# Shaping a minibinder to an ASCH domain

How does a small helical protein grip a surface that is both charged and greasy? This site, on an ASCH domain-containing protein from Actinomycetes, mixed arginines and acids with tyrosines and isoleucines. Polar groups need partners when they leave water, while nonpolar ones need a close fit.

The target sequence was: MTSRPTEPAVRAHEMGIYKRYFDLIATGRKTTEIRVNDSSRRKIRKGSLIRFRCQGDSVLTRVTRVARYTGFEEMFDHEQVSSVNPTATREEQLANIRQIYPPEREALGVVAIGIERRAFVMSGPPVRP

The starting minibinder, 63 residues long, was: MNVDKMNDEQLFYLLQDYSDEFKELAKKKGLEFSFDWDEFESSKEMREKYRKQFKKFMELLNQ

Every structure and change in binding described here was a computational prediction, not an observation. A script made each trial's substitutions in the best design so far, the incumbent.

## Charges and rings along the interface

Trial 1 combined Asp8Glu, Glu9Ile and Glu41Arg, and the modelled interface deteriorated sharply. Binder Glu9, on the first helix, had formed a salt bridge with target Arg20 and hydrogen bonds with target Tyr18 and Tyr21. Isoleucine kept only nonpolar contact. On the second helix, Arg41 lost the hydrogen bond to target Gln55, while position 8 stayed peripheral. The lost polar pairings plausibly shared the cost.

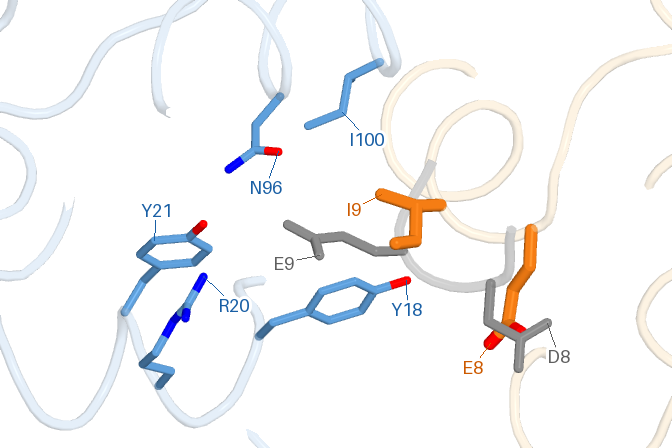
Glu9Ile and Asp8Glu near target Tyr18, Arg20 and Tyr21, with old side chains gray, new ones orange and target residues blue. In every panel, a dashed line is a polar contact in that particular model; some don't hold up in repeat predictions, and the text doesn't count them.

Asp17Phe, in trial 2, was expected to reduce affinity. The binder's aspartate had paired with target Arg41 and Arg105 and hydrogen-bonded to Tyr101, though it lay near the like charge of target Asp38. Phenylalanine instead leaned against target Val36, Tyr101 and Arg105, and binder Leu14 lost contact with Tyr101. A bulky ring seemed ill suited to this charged spot.

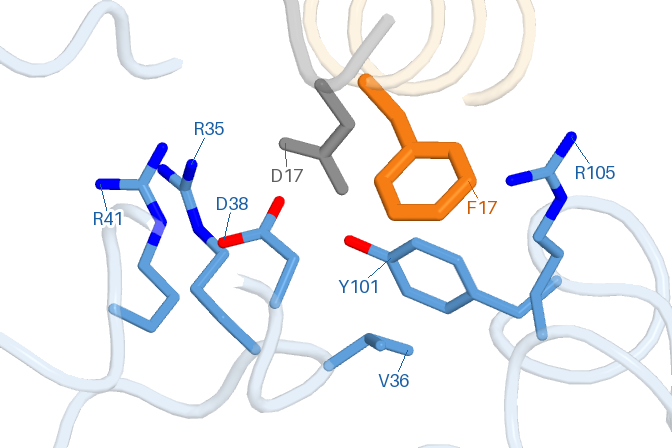
Asp17Phe among target Asp38, Arg41, Tyr101 and Arg105.

With Asp8Tyr, Leu14Gln and Trp37Phe in trial 3, the modelled interface deteriorated greatly. Binder Leu14 had covered target Ile100, Tyr101 and Pro102; glutamine reached only Ile100, hydrogen-bonding to its backbone. Binder Phe37 kept target Met15 and Gly16 but lost Glu14 and Arg53, and Tyr8 merely grazed the surface. Two patches had thinned at once, so neither could be singled out.

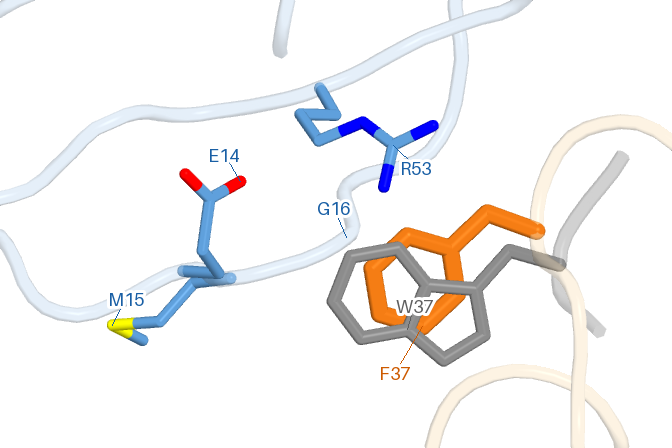
Trp37Phe beside target Glu14, Met15, Gly16 and Arg53.

Trial 4 paired Leu15Met with Asp17Gly and was expected to enhance affinity, making this the incumbent. Binder position 15 had no lasting target contact either way. Gly17 gave up the salt bridges but escaped target Asp38, and its backbone hydrogen-bonded to target Arg105. Binder Asp20 also gained hydrogen bonds to target Ser39 and Ser40. Removing charge without adding bulk may have let the helix settle, although neither substitution was tested alone.

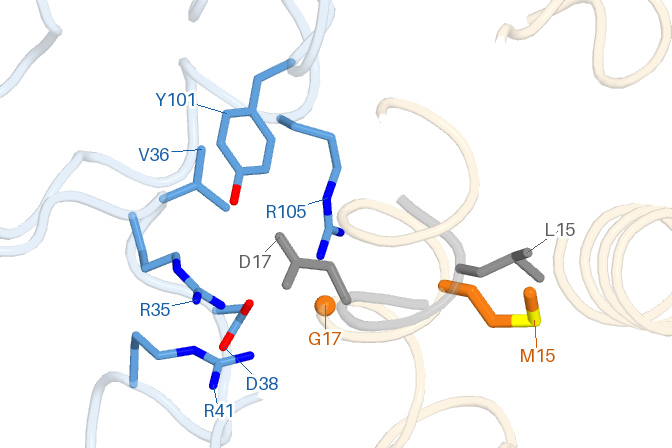
Asp17Gly and Leu15Met, with target Asp38, Arg41, Tyr101 and Arg105.

## The face of the first helix

In trial 5, Tyr13His alone was expected to reduce affinity steeply. Binder Tyr13 had rested against target Tyr18, Arg35 and Ile100 while hydrogen-bonding to the Tyr18 backbone. Histidine retained only Ile100. Its shorter, more polar ring apparently could not span the same space.

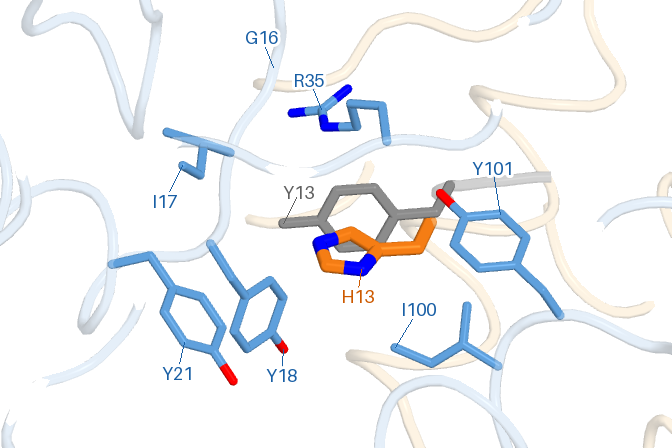
Tyr13His among target Tyr18, Arg35 and Ile100.

Met1Gln, Leu14Glu and Phe40Met made up trial 6, and the modelled interface deteriorated. Binder positions 1 and 40 had been marginal contacts. Glu14 traded the leucine's hold on target Tyr101 and Pro102 for a salt bridge with Arg105, and binder Gln10 and Glu41 each lost hydrogen bonding. The new ion pair did not appear to repay these losses.

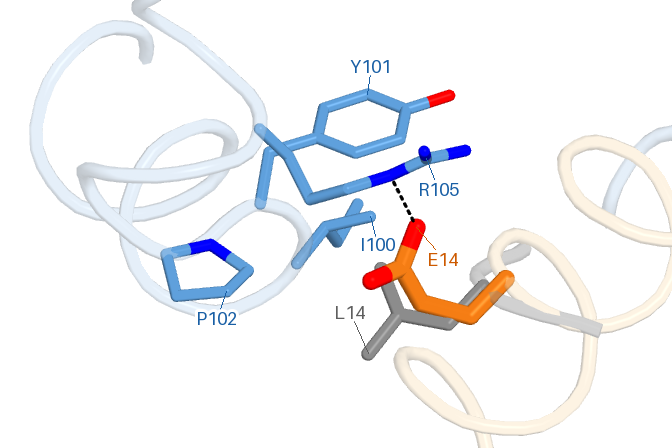
Leu14Glu near target Tyr101, Pro102 and Arg105.

Trial 7 brought Glu9Asp and Tyr18Gly, with a large expected reduction in affinity. The variant could not be placed reliably on the target, so its contacts were unknown. Aspartate might have fallen short of target Arg20, and glycine removed the binder ring that had lain against target Arg105.

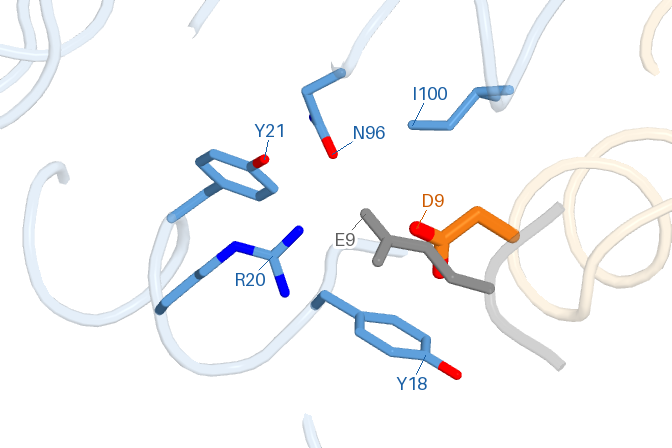
Glu9Asp laid onto the earlier design's pose, near target Tyr18 and Arg20.

After Gln10Met, Phe12His and Tyr13Asp in trial 8, the modelled interface deteriorated severely, again leaving no trustworthy arrangement. Binder Gln10 had hydrogen-bonded to the backbone of target Gln99 and Ile100, which methionine's side chain could not replicate. Binder Phe12 had covered target Gly16, Ile17 and Tyr18. Making both it and Tyr13 smaller and more polar probably compounded the damage.

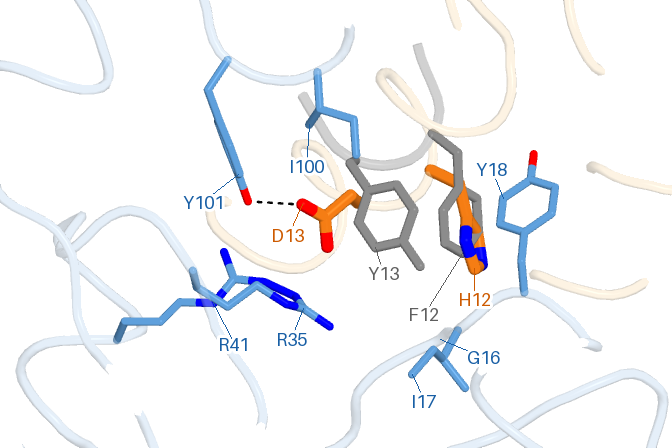
Tyr13Asp and Phe12His, with target Gly16, Ile17, Tyr18 and Arg35.

Glu9Trp on its own, trial 9, was expected to reduce affinity. The indole lay against target Tyr18, but the backbone hydrogen bond there, the Ile100 contact and the Arg20 salt bridge all disappeared. Aromatic surface seemed a poor substitute for a well-placed carboxylate.

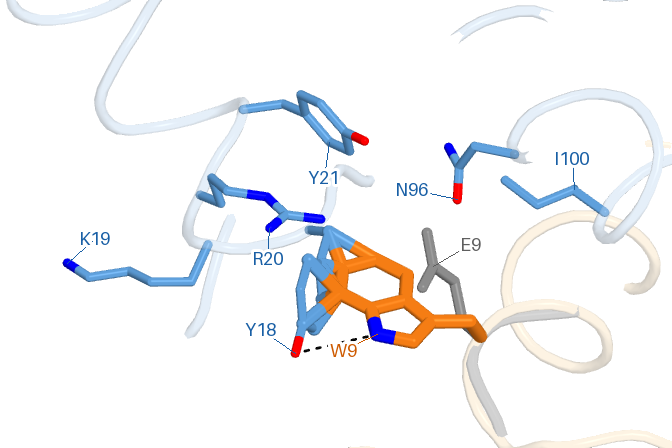
Glu9Trp beside target Tyr18, Arg20 and Ile100.

Trial 10 repeated Glu9Trp alongside Asp20Gln, and the modelled interface deteriorated heavily. This time the tryptophan kept the backbone hydrogen bond and touched target Tyr18, Tyr21, Asn96 and Ile100, still without a salt bridge. Binder Gln20 only brushed target Ser39 and Ser40. The deeper fall than with Glu9Trp alone suggested that the aspartate's hydrogen bonds to those serines mattered.

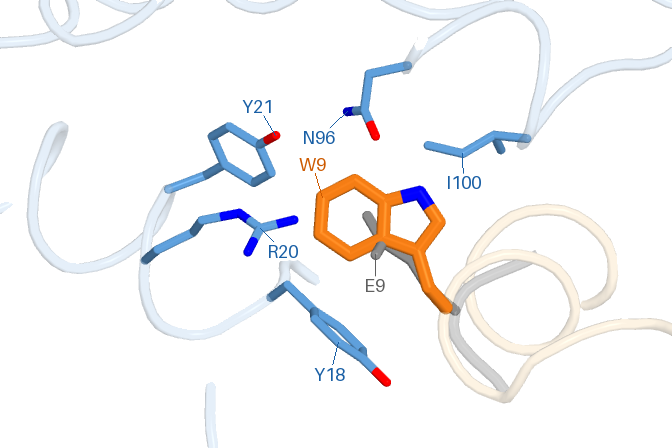
Glu9Trp among target Tyr18, Tyr21, Asn96 and Ile100.

## The second helix and other positions

For trial 11 the substitution was Glu41Leu, and the modelled interface improved. The binder's glutamate had hydrogen-bonded to target Gln55; leucine nestled against both Gln55 and target Tyr18, although binder Tyr13 lost its nonpolar contact with that tyrosine. Covering this surface was probably worth more than a hydrogen bond that water could also supply. Leu41 joined the incumbent.

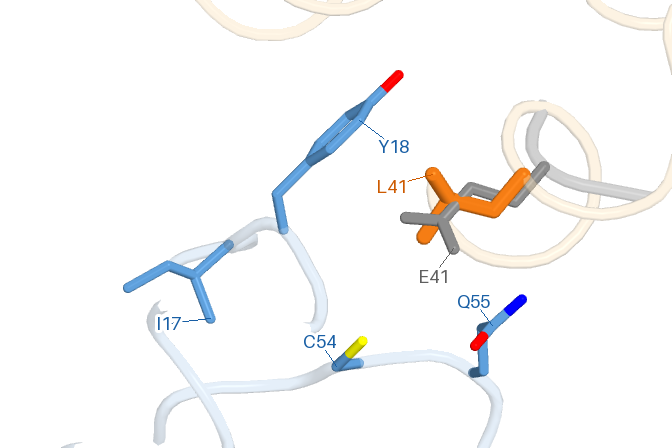
Glu41Leu near target Tyr18, Cys54 and Gln55.

Asp8Met with Trp37Leu, trial 12, was expected to reduce affinity drastically. No dependable bound structure emerged. Binder position 8 had hardly met the target, whereas Trp37 had lain across target Glu14, Met15, Gly16 and Arg53. Losing a flat aromatic face was the likelier cause, though it was not isolated.

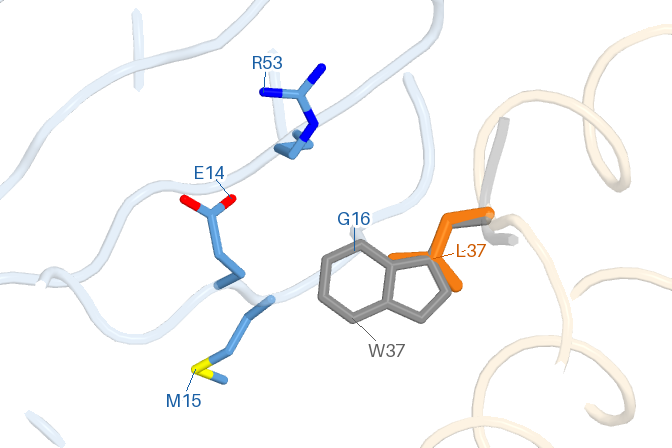
Trp37Leu with target Glu14, Met15, Gly16 and Arg53.

Trial 13, Glu59Asp, left the modelled interface essentially unchanged, and the incumbent stayed. This position on the binder's third helix had no sustained target contact with either acid.

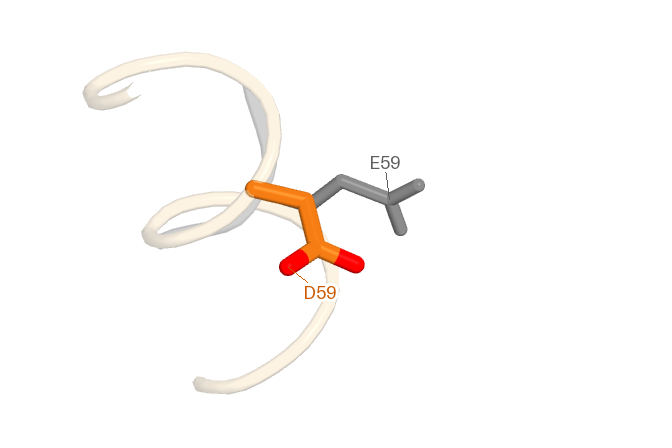
Glu59Asp, with no target residue close enough to be drawn.

Tyr13Asp, Tyr18Gln and Leu41Gln came together in trial 14, where the modelled interface deteriorated dramatically and no binding geometry could be trusted. The original binder residues had covered target Arg35 and Ile100, Arg105, and Tyr18 and Gln55, respectively. Polar replacements presumably stripped too much nonpolar surface from both helices.

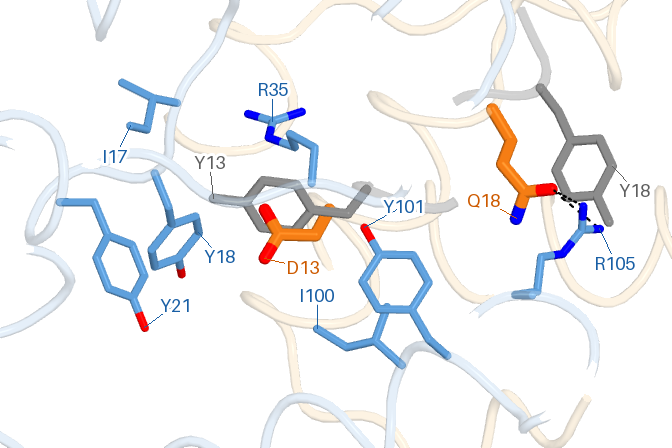
Tyr13Asp and Tyr18Gln, with target Tyr18, Arg35, Ile100 and Arg105.

Trial 15 introduced Asn7Pro, Trp37Phe and Glu59Asp and was expected to enhance affinity; all three passed into the incumbent. Unlike in trial 3, binder Phe37 preserved the tryptophan's contacts. Elsewhere, binder Asp20 gained a salt bridge with target Lys43, Leu41 reached target Cys54, and the Gln16 backbone hydrogen-bonded to target Arg41. Pro7, away from the target, might have stiffened the loop before the first helix. Glu59Asp had been neutral alone, but the credit could not be divided between the other two.

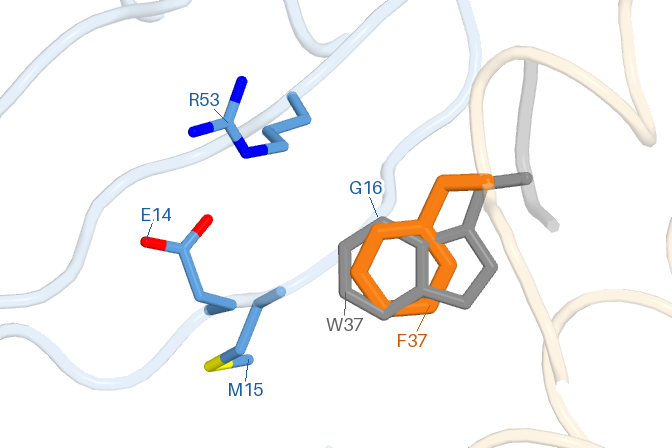
Trp37Phe against target Glu14, Met15, Gly16 and Arg53.

## Around target Tyr18 and Ile100

The modelled effect of Met1Val, Glu9Lys and Tyr13Phe, in trial 16, was a deterioration of the interface. Binder Lys9 found a hydrogen bond to target Asn96 but forfeited the Arg20 salt bridge. Phe13 stayed against target Arg35 and Ile100, yet without a hydroxyl it lost the hydrogen bond to target Tyr18's backbone. Val1 lay clear of the target. Either lost polar pairing could have been responsible.

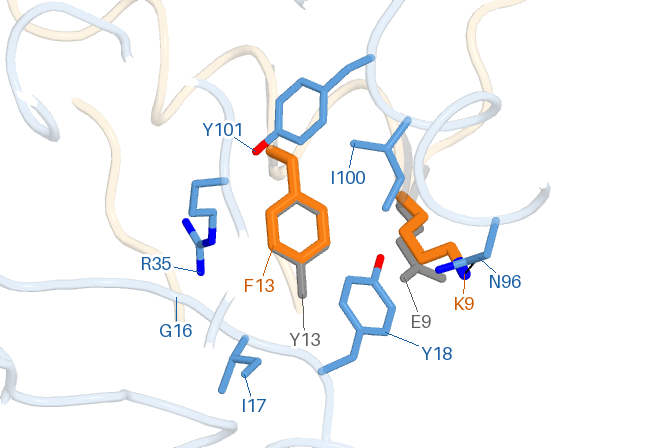
Tyr13Phe and Glu9Lys near target Tyr18, Arg35, Asn96 and Ile100.

Gln10Ile, Tyr18Glu and Leu41His, in trial 17, were expected to reduce affinity greatly. Binder Ile10 touched target Gln99 and Ile100 without hydrogen-bonding to their backbone, and His41 no longer reached target Cys54. Binder Glu18 formed a salt bridge with target Arg105, while Gly17 lost its bond to that arginine. As in trial 6, an acid paired with Arg105 did not rescue the combination.

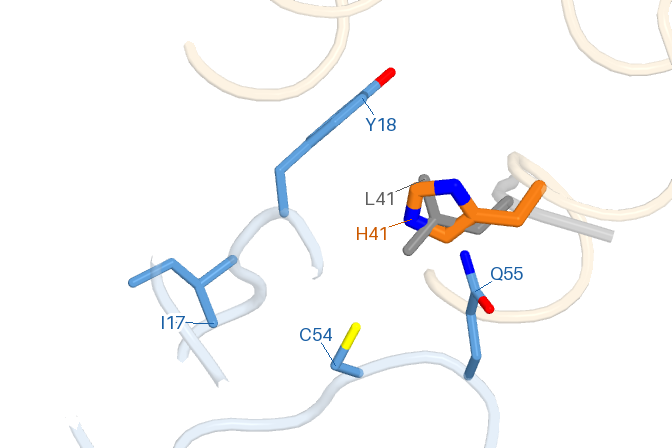
Leu41His beside target Tyr18, Cys54 and Gln55.

## What the target asked of a binder

The best design overall came from trial 15. It carried Asn7Pro, Leu15Met, Asp17Gly, Trp37Phe, Glu41Leu and Glu59Asp, and its confidently modelled interface was greatly improved over the start.

Its sequence was: MNVDKMPDEQLFYLMQGYSDEFKELAKKKGLEFSFDFDEFLSSKEMREKYRKQFKKFMDLLNQ

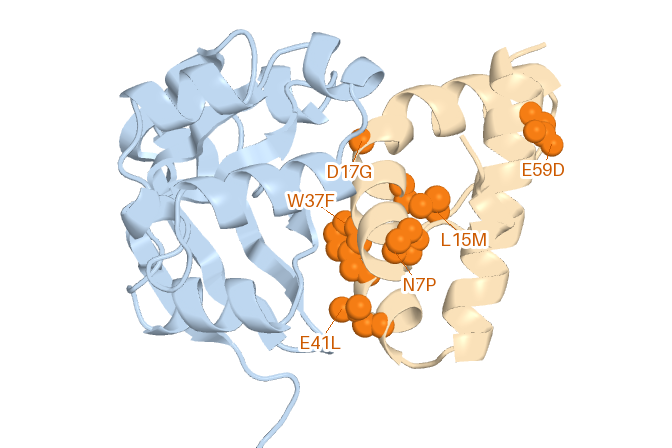
The final complex, with the target pale blue, the binder pale orange and side chains that differ from the start as orange spheres.

On the binder's first helix, the predictions favored precisely placed polar groups: Glu9 for target Arg20, Asp20 for target Ser39, Ser40 and Lys43, and Gln10 and Gln16 for exposed target backbone. Tyr13 supplied both a broad ring and a hydrogen bond. Around them, Phe12 covered target Gly16 through Tyr18, Leu14 met target Tyr101 and Pro102, and binder Tyr18 lay against target Arg105, although these three were only ever changed in combination.

The favored designs also had a minimal side chain at binder position 17. On the second helix they had an aromatic ring at 37 over target Met15 and Gly16, Asp38 bonding to the backbone of target Gln55 and Gly56, and leucine at 41 beside target Tyr18 and Gln55.

The predictions argued against replacing binder Glu9 or Asp20, shrinking Tyr13, putting a ring at 17, or making positions 14, 18 and 41 more polar, even where that offered a new salt bridge.